The target was a toxin from Gammaproteobacteria.

Target sequence: MLEIKIRPLARKDLVEIWRYTAKTWGQPQADLYVTNISTQVSKLADNPTMGRSVDEIFTNCRLYPCGRHILLYQVAHQSLEIVRVLHQSMDVASQPLA

Starting nanobody, numbered sequentially along the chain: QVQLQESGGGLVQAGGSLRLSCAASGRTFINLGMGWFRKAPGKEREFVAAINILLEEIYYADSVKGRFAFSRDNAKNTVYLQMNSLKPEDTAVYYCVASTNFSSSLGRPEIYNYWGQGTQVTVSS

The predicted pose of the binder on its target:
């Protein structure tokens, strides 16, 4: 079972997703949406190869769709690290990874 | 998948202080809320204090504001409750709680899906 780690930029992404969703659709919907993202991260930690490799863009990175966002993550020896949580419309290659 | 271990309870005289600790183990990222509830005989479980980990916001029950201080050591996955100016009515079993559900309202016990075994705090008059 892989340990789950989250980079500072990914935490900031999640906060911004919650704020936007709460402003647009209300707090109950925002709470549910962020909970669903957390559930998908746990599923990825159990099956880390479910996401598509994007090693050609960022070394050792994978993408997994989650709602209207994508999870950008890396798999290490004993951990799954969430690098970013990006809106599906964003250009992944142009994003900083911290 | 989260396990919670409380410590720090005991017997103390009114006006005294205790510091409760709760260590979380397992996949602690999935903990989106952590905090403390208490259960006194003849009463329902009562919210004491909690943090929304993602928003980094700490909330207190009105009955403990100014007397209890919640803190978190992220590096150790540990939360603390410093209890000062203790009163006999603070006598209860104190439970560490954690939630894998995100909630902007932390005072409801039903959002917490992990509960420690509890630690007894007894305040003698």
């Amino acid at each position: 079972m892989l340990e789950i780690k989250i980079r500072p930029l990914a935490r900031k992404d999640l906060v911004e997703i919650w704020r936007y969703t709460a402003k647009t659709w209300g707090q109950p919907q925002a709470d549910l949406y962020v909970t669903n993202i957390s559930t998908q991260v746990s599923k990825l930690a159990d099956n880390p190869t479910m996401g598509r490799s994007v090693d050609e863009i960022f070394t050792n990175c994978r993408l997994y769709p989650c709602g209207r966002h994508i999870l950008l993550y890396q798999v290490a020896h004993q951990s799954l690290e969430i690098v970013r949580v990006l809106h599906q419309s964003m250009d992944v290659a142009s994003q900083p990874l911290a | 998948q989260v396990q919670l271990q409380e410590s720090g309870g005991g017997l103390v005289q009114a006006g005294g202080s205790l510091r409760l600790s709760c260590a979380a183990s397992g996949r602690t990222f999935i903990n989106l809320g952590m905090g403390w509830f208490r259960k006194a005989p003849g009463k329902e479980r009562e919210f004491v204090a909690a943090i929304n980990i993602l928003l980094e916001e700490i909330y207190y029950a009105d009955s403990v504001k100014g007397r209890f201080a919640f803190s978190r050591d992220n590096a150790k996955n540990t939360v603390y409750l410093q209890m000062n100016s203790l009163k006999p009515e603070d006598t209860a079993v104190y439970y560490c709680v954690a939630s894998t559900n995100f909630s902007s309202s932390l005072g409801r016990p039903e959002i917490y899906n992990y509960w420690g075994q509890g630690t007894q705090v007894t305040v003698s008059s």

All structures and binding outcomes described here came from computer prediction, not from measurement.

## Mutant 1: L32K, S103G

The nanobody's L32 in CDR1 grazed target S38, and its S103 in CDR3 grazed target D31. Replacing them with lysine and glycine was predicted to destabilize the complex greatly, and no reliable pose emerged. Such light contacts did not explain the loss, though glycine may have loosened the loop.

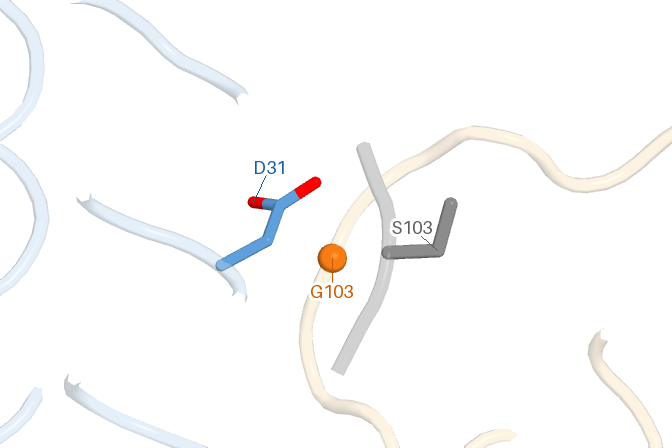
S103G laid onto the earlier pose near target D31, with the old side chain gray, the new one orange and target residues blue. Here and below, any dashes link polar atoms that lie close in one sampled model; the description keeps to bonds found in a majority of the models.

## Mutant 2: L54F

In CDR2, L54 packed against L14 and V15 on a target helix, and its backbone hydrogen-bonded to target R11. With phenylalanine here, the predicted effect was negative. The binding mode became uncertain, perhaps because a rigid ring fitted this spot less well than branched leucine.

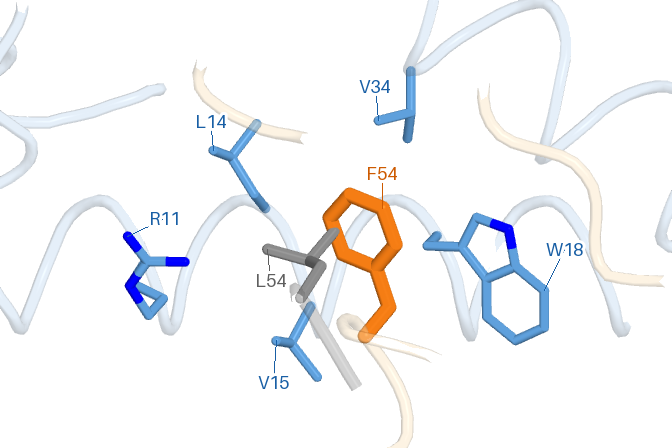
L54F with target R11, L14, V15, W18 and V34.

## Mutant 3: E56F

E56, also in CDR2, formed a salt bridge with target R11. The phenylalanine mutant was expected to be a weaker binder than the starting design. It could not be placed with confidence, and removing the negative charge beside the arginine was a likely cause.

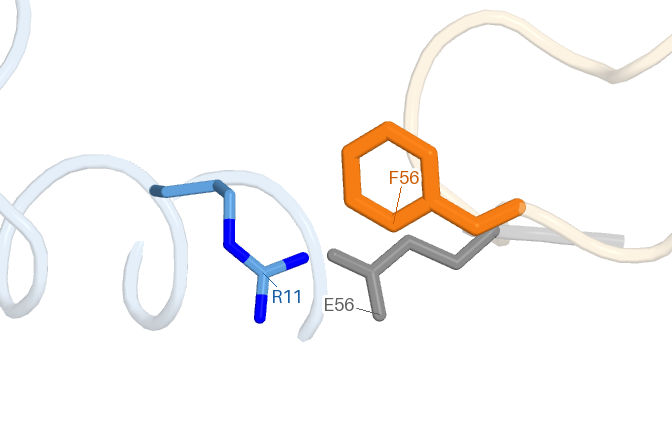
E56F laid onto the earlier pose beside target R11.

## Mutant 4: I30S, L55I, T100L, F102Y

The nanobody's I30 brushed target I4, S38 and S42, L55 rested on W18, and T100 brushed T35. F102 packed against target W18, D31 and V34, with a backbone hydrogen bond to T35. Together, the four mutations had a strongly negative predicted effect. Without a dependable pose, none could be singled out.

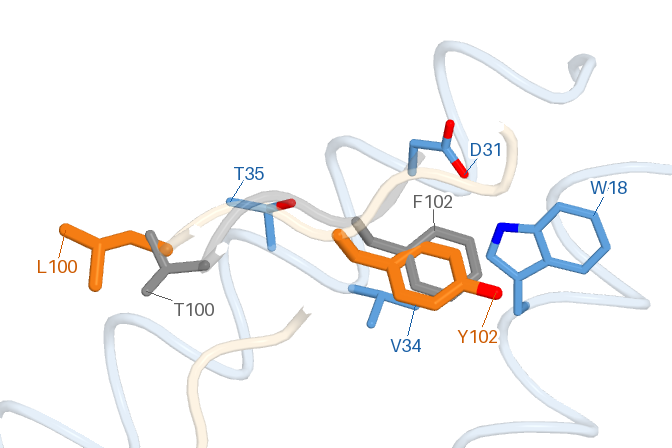
F102Y and T100L with target W18, D31, V34 and T35.

## Mutant 5: R27Y, F29M, L54W, T100Q

In CDR1, R27 lay against target M1 and I4, hydrogen-bonded to the backbone of L2 and S42, and formed a salt bridge with D46. F29 packed on target I4, I6 and V41, L54 sat on L14 and V15, and T100 skimmed T35. This mutant was expected to be a much weaker binder. No convincing pose was found, possibly reflecting the lost charge at 27 or the bulk at 54.

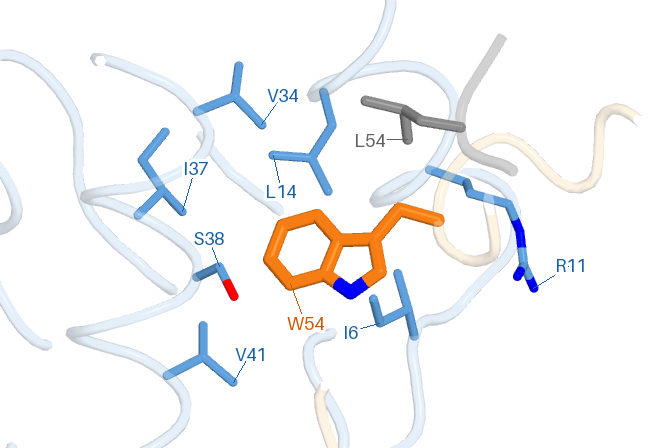
L54W among target I6, R11, L14, V34, I37, S38 and V41.

## Mutant 6: R27K, L55A

R27 paired with target D46, and L55 covered target W18. Changing them to lysine and alanine was predicted to destabilize the complex severely, leaving its geometry unresolved. Lysine kept the charge but may have missed arginine's hydrogen bonds, while alanine offered the tryptophan little surface.

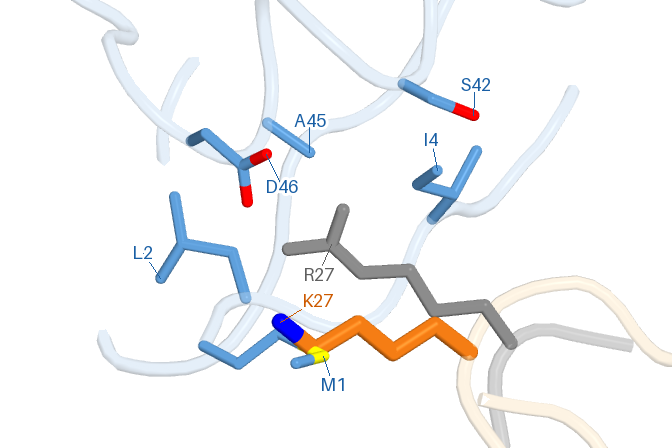
R27K laid onto the earlier pose near target M1, L2, I4, S42, A45 and D46.

## Mutant 7: R27L, F29L, E56Q, F102I

R27 and E56 made salt bridges with target D46 and R11, while F29 and F102 packed around target I4 and W18, respectively. The predicted effect of replacing all four was strongly negative. No trustworthy pose remained, plausibly because both charge pairs and two aromatic rings disappeared at once.

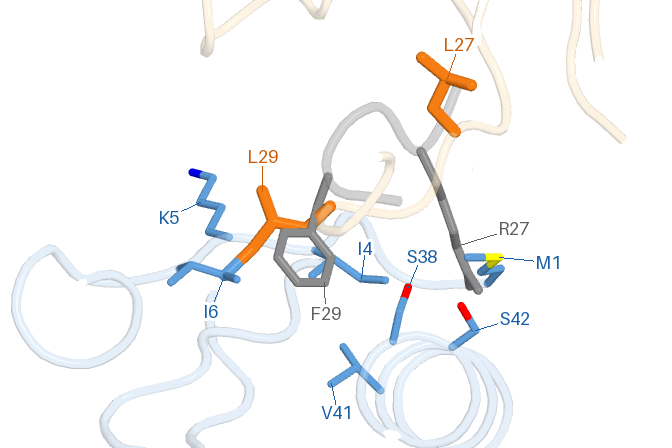
F29L and R27L with target M1, I4, I6, V41 and S42.

## Mutant 8: F29Q, L54Q, S103G, S104G

F29 and L54 lay on hydrophobic target patches, and S103 grazed target D31. S104 touched target W18 and hydrogen-bonded to Q27 and D31. The mutant was expected to bind far more weakly and had no credible pose. Glutamine may have suited the nonpolar patches poorly, and glycine removed the hydroxyl at 104. The starting design remained the current lead.

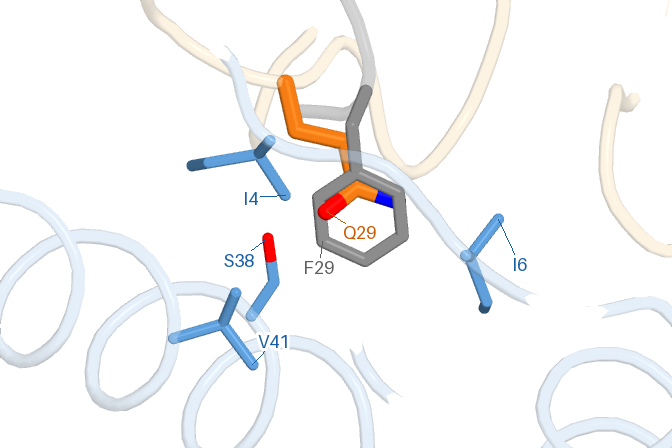
F29Q laid onto the earlier pose near target I4, I6, S38 and V41.

## Mutant 9: I53W, F102Y

I53 in CDR2 had no steady target contact, whereas F102 sat against target W18, D31 and V34. This pair of mutations was predicted to stabilize the complex, and the mutant became the current lead.

W53 packed on target V34 and made a backbone hydrogen bond to R11, while Y102 kept the phenylalanine's contacts. The pose shifted: I30 settled on target I4, L54 on W18 and E56 on R11, while R27 left I4 and F29 left I4 and I6. The tryptophan may have filled unused space, but neither mutation was tested alone.

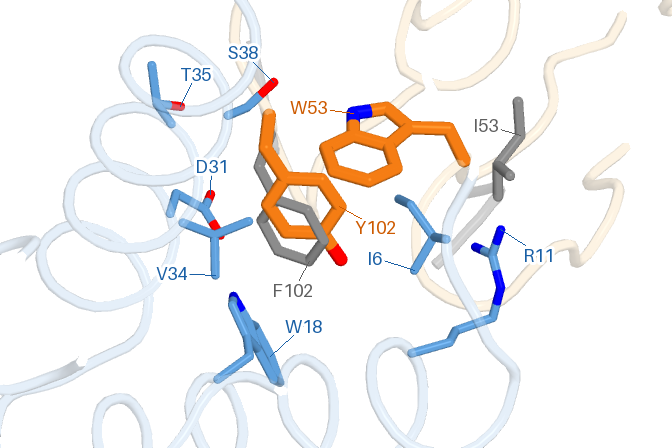
F102Y and I53W with target I6, R11, W18, D31, V34, T35 and S38.

## Mutant 10: F29S, L55F, N101I, S105Y

In the current lead, F29 and S105 had no steady partners, L55 lay on target V15, and N101 lay on target T35. The predicted effect was positive, and all four mutations were carried forward.

S29 hydrogen-bonded to target S42, F55 spanned V15 and W18, and Y105 both packed against and hydrogen-bonded to target Q27. I101 only brushed T35. Putting two idle positions to use and covering more of the helix probably helped, though the contributions could not be separated.

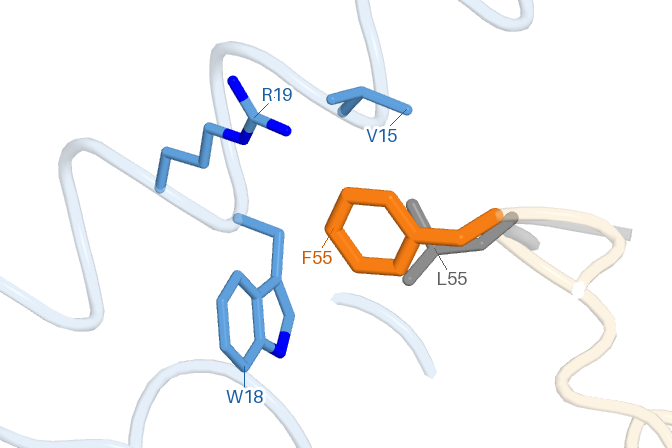
L55F with target V15, W18 and R19.

## Mutant 11: L32R, Y102S

L32 now packed on target S38, and Y102 on target W18, D31 and V34. Compared with the current lead, the mutant was expected to be a far weaker binder.

R32 found no steady partner. S102 kept target V34 and the backbone bond to T35 but lost W18 and D31. Although I101 gained packing on T35, this apparently could not replace the ring and the leucine.

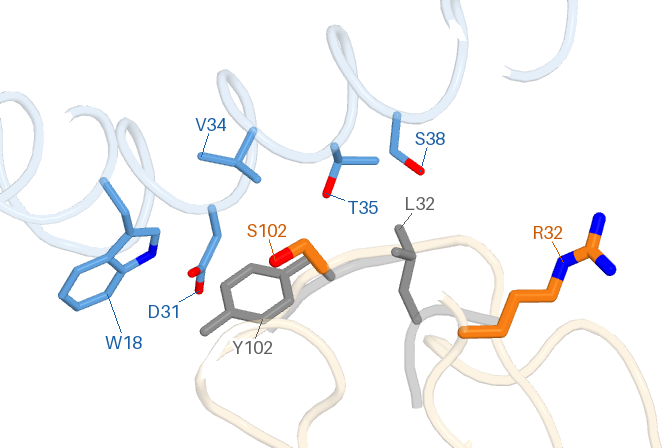
Y102S and L32R with target W18, D31, V34, T35 and S38.

## Mutant 12: L54A, Y102Q

L54 covered target L14, V15 and W18, and Y102 also leaned on W18. These mutations were predicted to destabilize the complex markedly. The nanobody had no well-defined placement, probably because hydrophobic packing around the target's tryptophan was cut back in two loops.

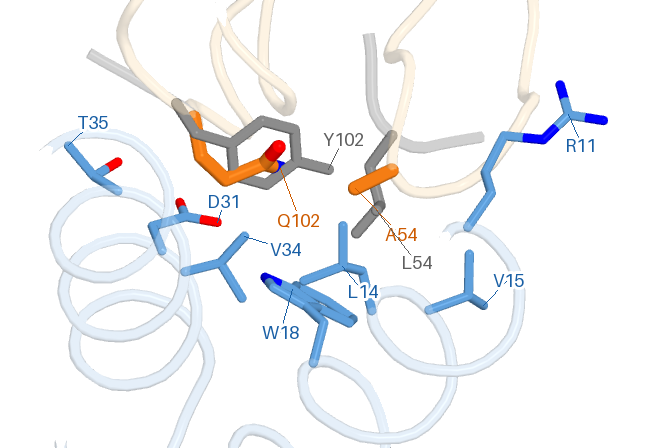
Y102Q and L54A with target R11, L14, V15, W18, D31, V34 and T35.

## Mutant 13: S29R, E56P

S29 hydrogen-bonded to target S42, and E56 packed against target R11 in a salt bridge. The predicted effect was strongly negative.

R29 touched target M1 instead of S42, and P56 made no lasting contact. As with the other replacements at 56, the lost charge may have mattered, and proline could also have strained the loop.

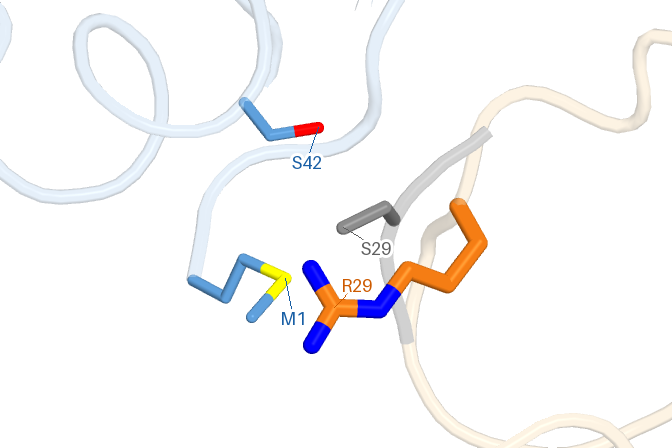
S29R with target M1 and S42.

## Mutant 14: S29Y, Y102N

S29 bonded to target S42, while Y102 rested on target W18, D31 and V34. This mutant was expected to be a weaker binder than the current lead.

Y29 traded the hydrogen bond for packing on target I4, and W53 gained contact with S38. N102 hydrogen-bonded to target D31 and kept V34 and T35, but lost W18. The new polar bond seemingly did not make up for what was given away.

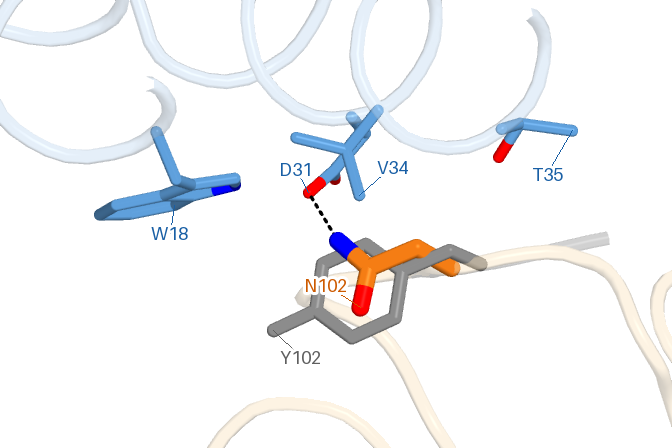
Y102N with target W18, D31, V34 and T35.

## Mutant 15: F55I, Y102F

F55 spanned target V15 and W18, and Y102 packed on W18, D31 and V34. The two mutations were predicted to destabilize the complex substantially.

F102 retained all of the tyrosine's contacts, but I55 lost W18 and merely grazed V15. Packing on target R11 passed from E56 to W53. Position 55 was the likelier cause, although a role for the tyrosine hydroxyl could not be excluded.

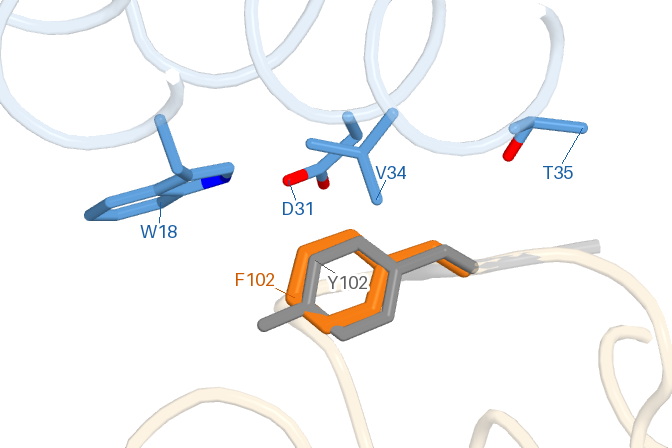
Y102F with target W18, D31, V34 and T35.

## Mutant 16: I30R

I30 in CDR1 packed on I4 in a target strand. With arginine in its place, the predicted effect was positive, and the mutation was kept.

R30 still packed on I4 and added a salt bridge to target D46. S29 gained a hydrogen bond to the I4 backbone, and F55 reached target R19. Arginine probably suited this spot because its long stem preserved the nonpolar contact while its charged tip reached the aspartate.

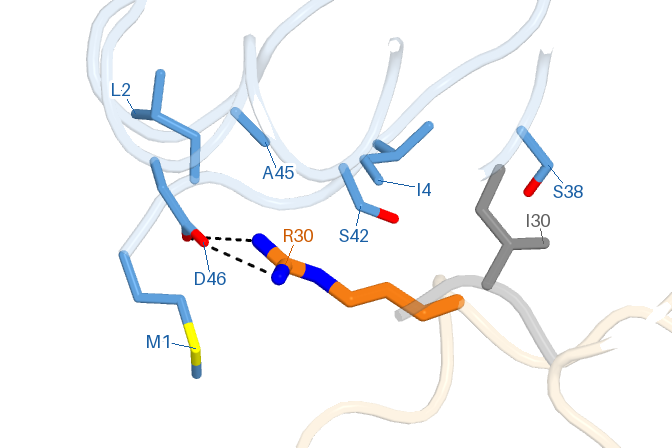
I30R with target M1, L2, I4, S38, S42, A45 and D46.

## What the predictions favor

The best design was mutant 16, expected to be a much stronger binder than the start. It carried F29S, I30R, I53W, L55F, N101I, F102Y and S105Y.

Its sequence: QVQLQESGGGLVQAGGSLRLSCAASGRTSRNLGMGWFRKAPGKEREFVAAINWLFEEIYYADSVKGRFAFSRDNAKNTVYLQMNSLKPEDTAVYYCVASTIYSSYLGRPEIYNYWGQGTQVTVSS

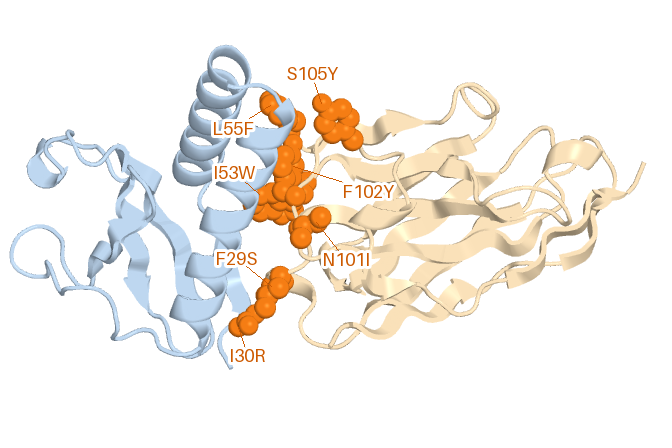
The whole final complex, with the target pale blue, the binder pale orange and side chains that differ from the start as orange spheres.

The predictions favored hydrophobic cover for target L14, V15, W18 and V34, supplied by leucine at nanobody position 54 and aromatic rings at 55 and 102. Tryptophan at 53 accompanied these, with a backbone bond to target R11, while L32 and I101 packed on target S38 and T35.

Around that core, they favored arginines at 27 and 30 facing target D46, and glutamate at 56 beside target R11, although that last pair showed only packing in the best design. Serine at 29 bonded to the target's I4 backbone, serine at 104 bonded to target Q27 and D31, and tyrosine at 105 lay against Q27.

The changes to avoid were a bulky ring at 54, loss of the acid at 56, small or polar residues at 102, and smaller side chains at 55. Only the first two warnings rested on single mutations; the others were inferred from combinations.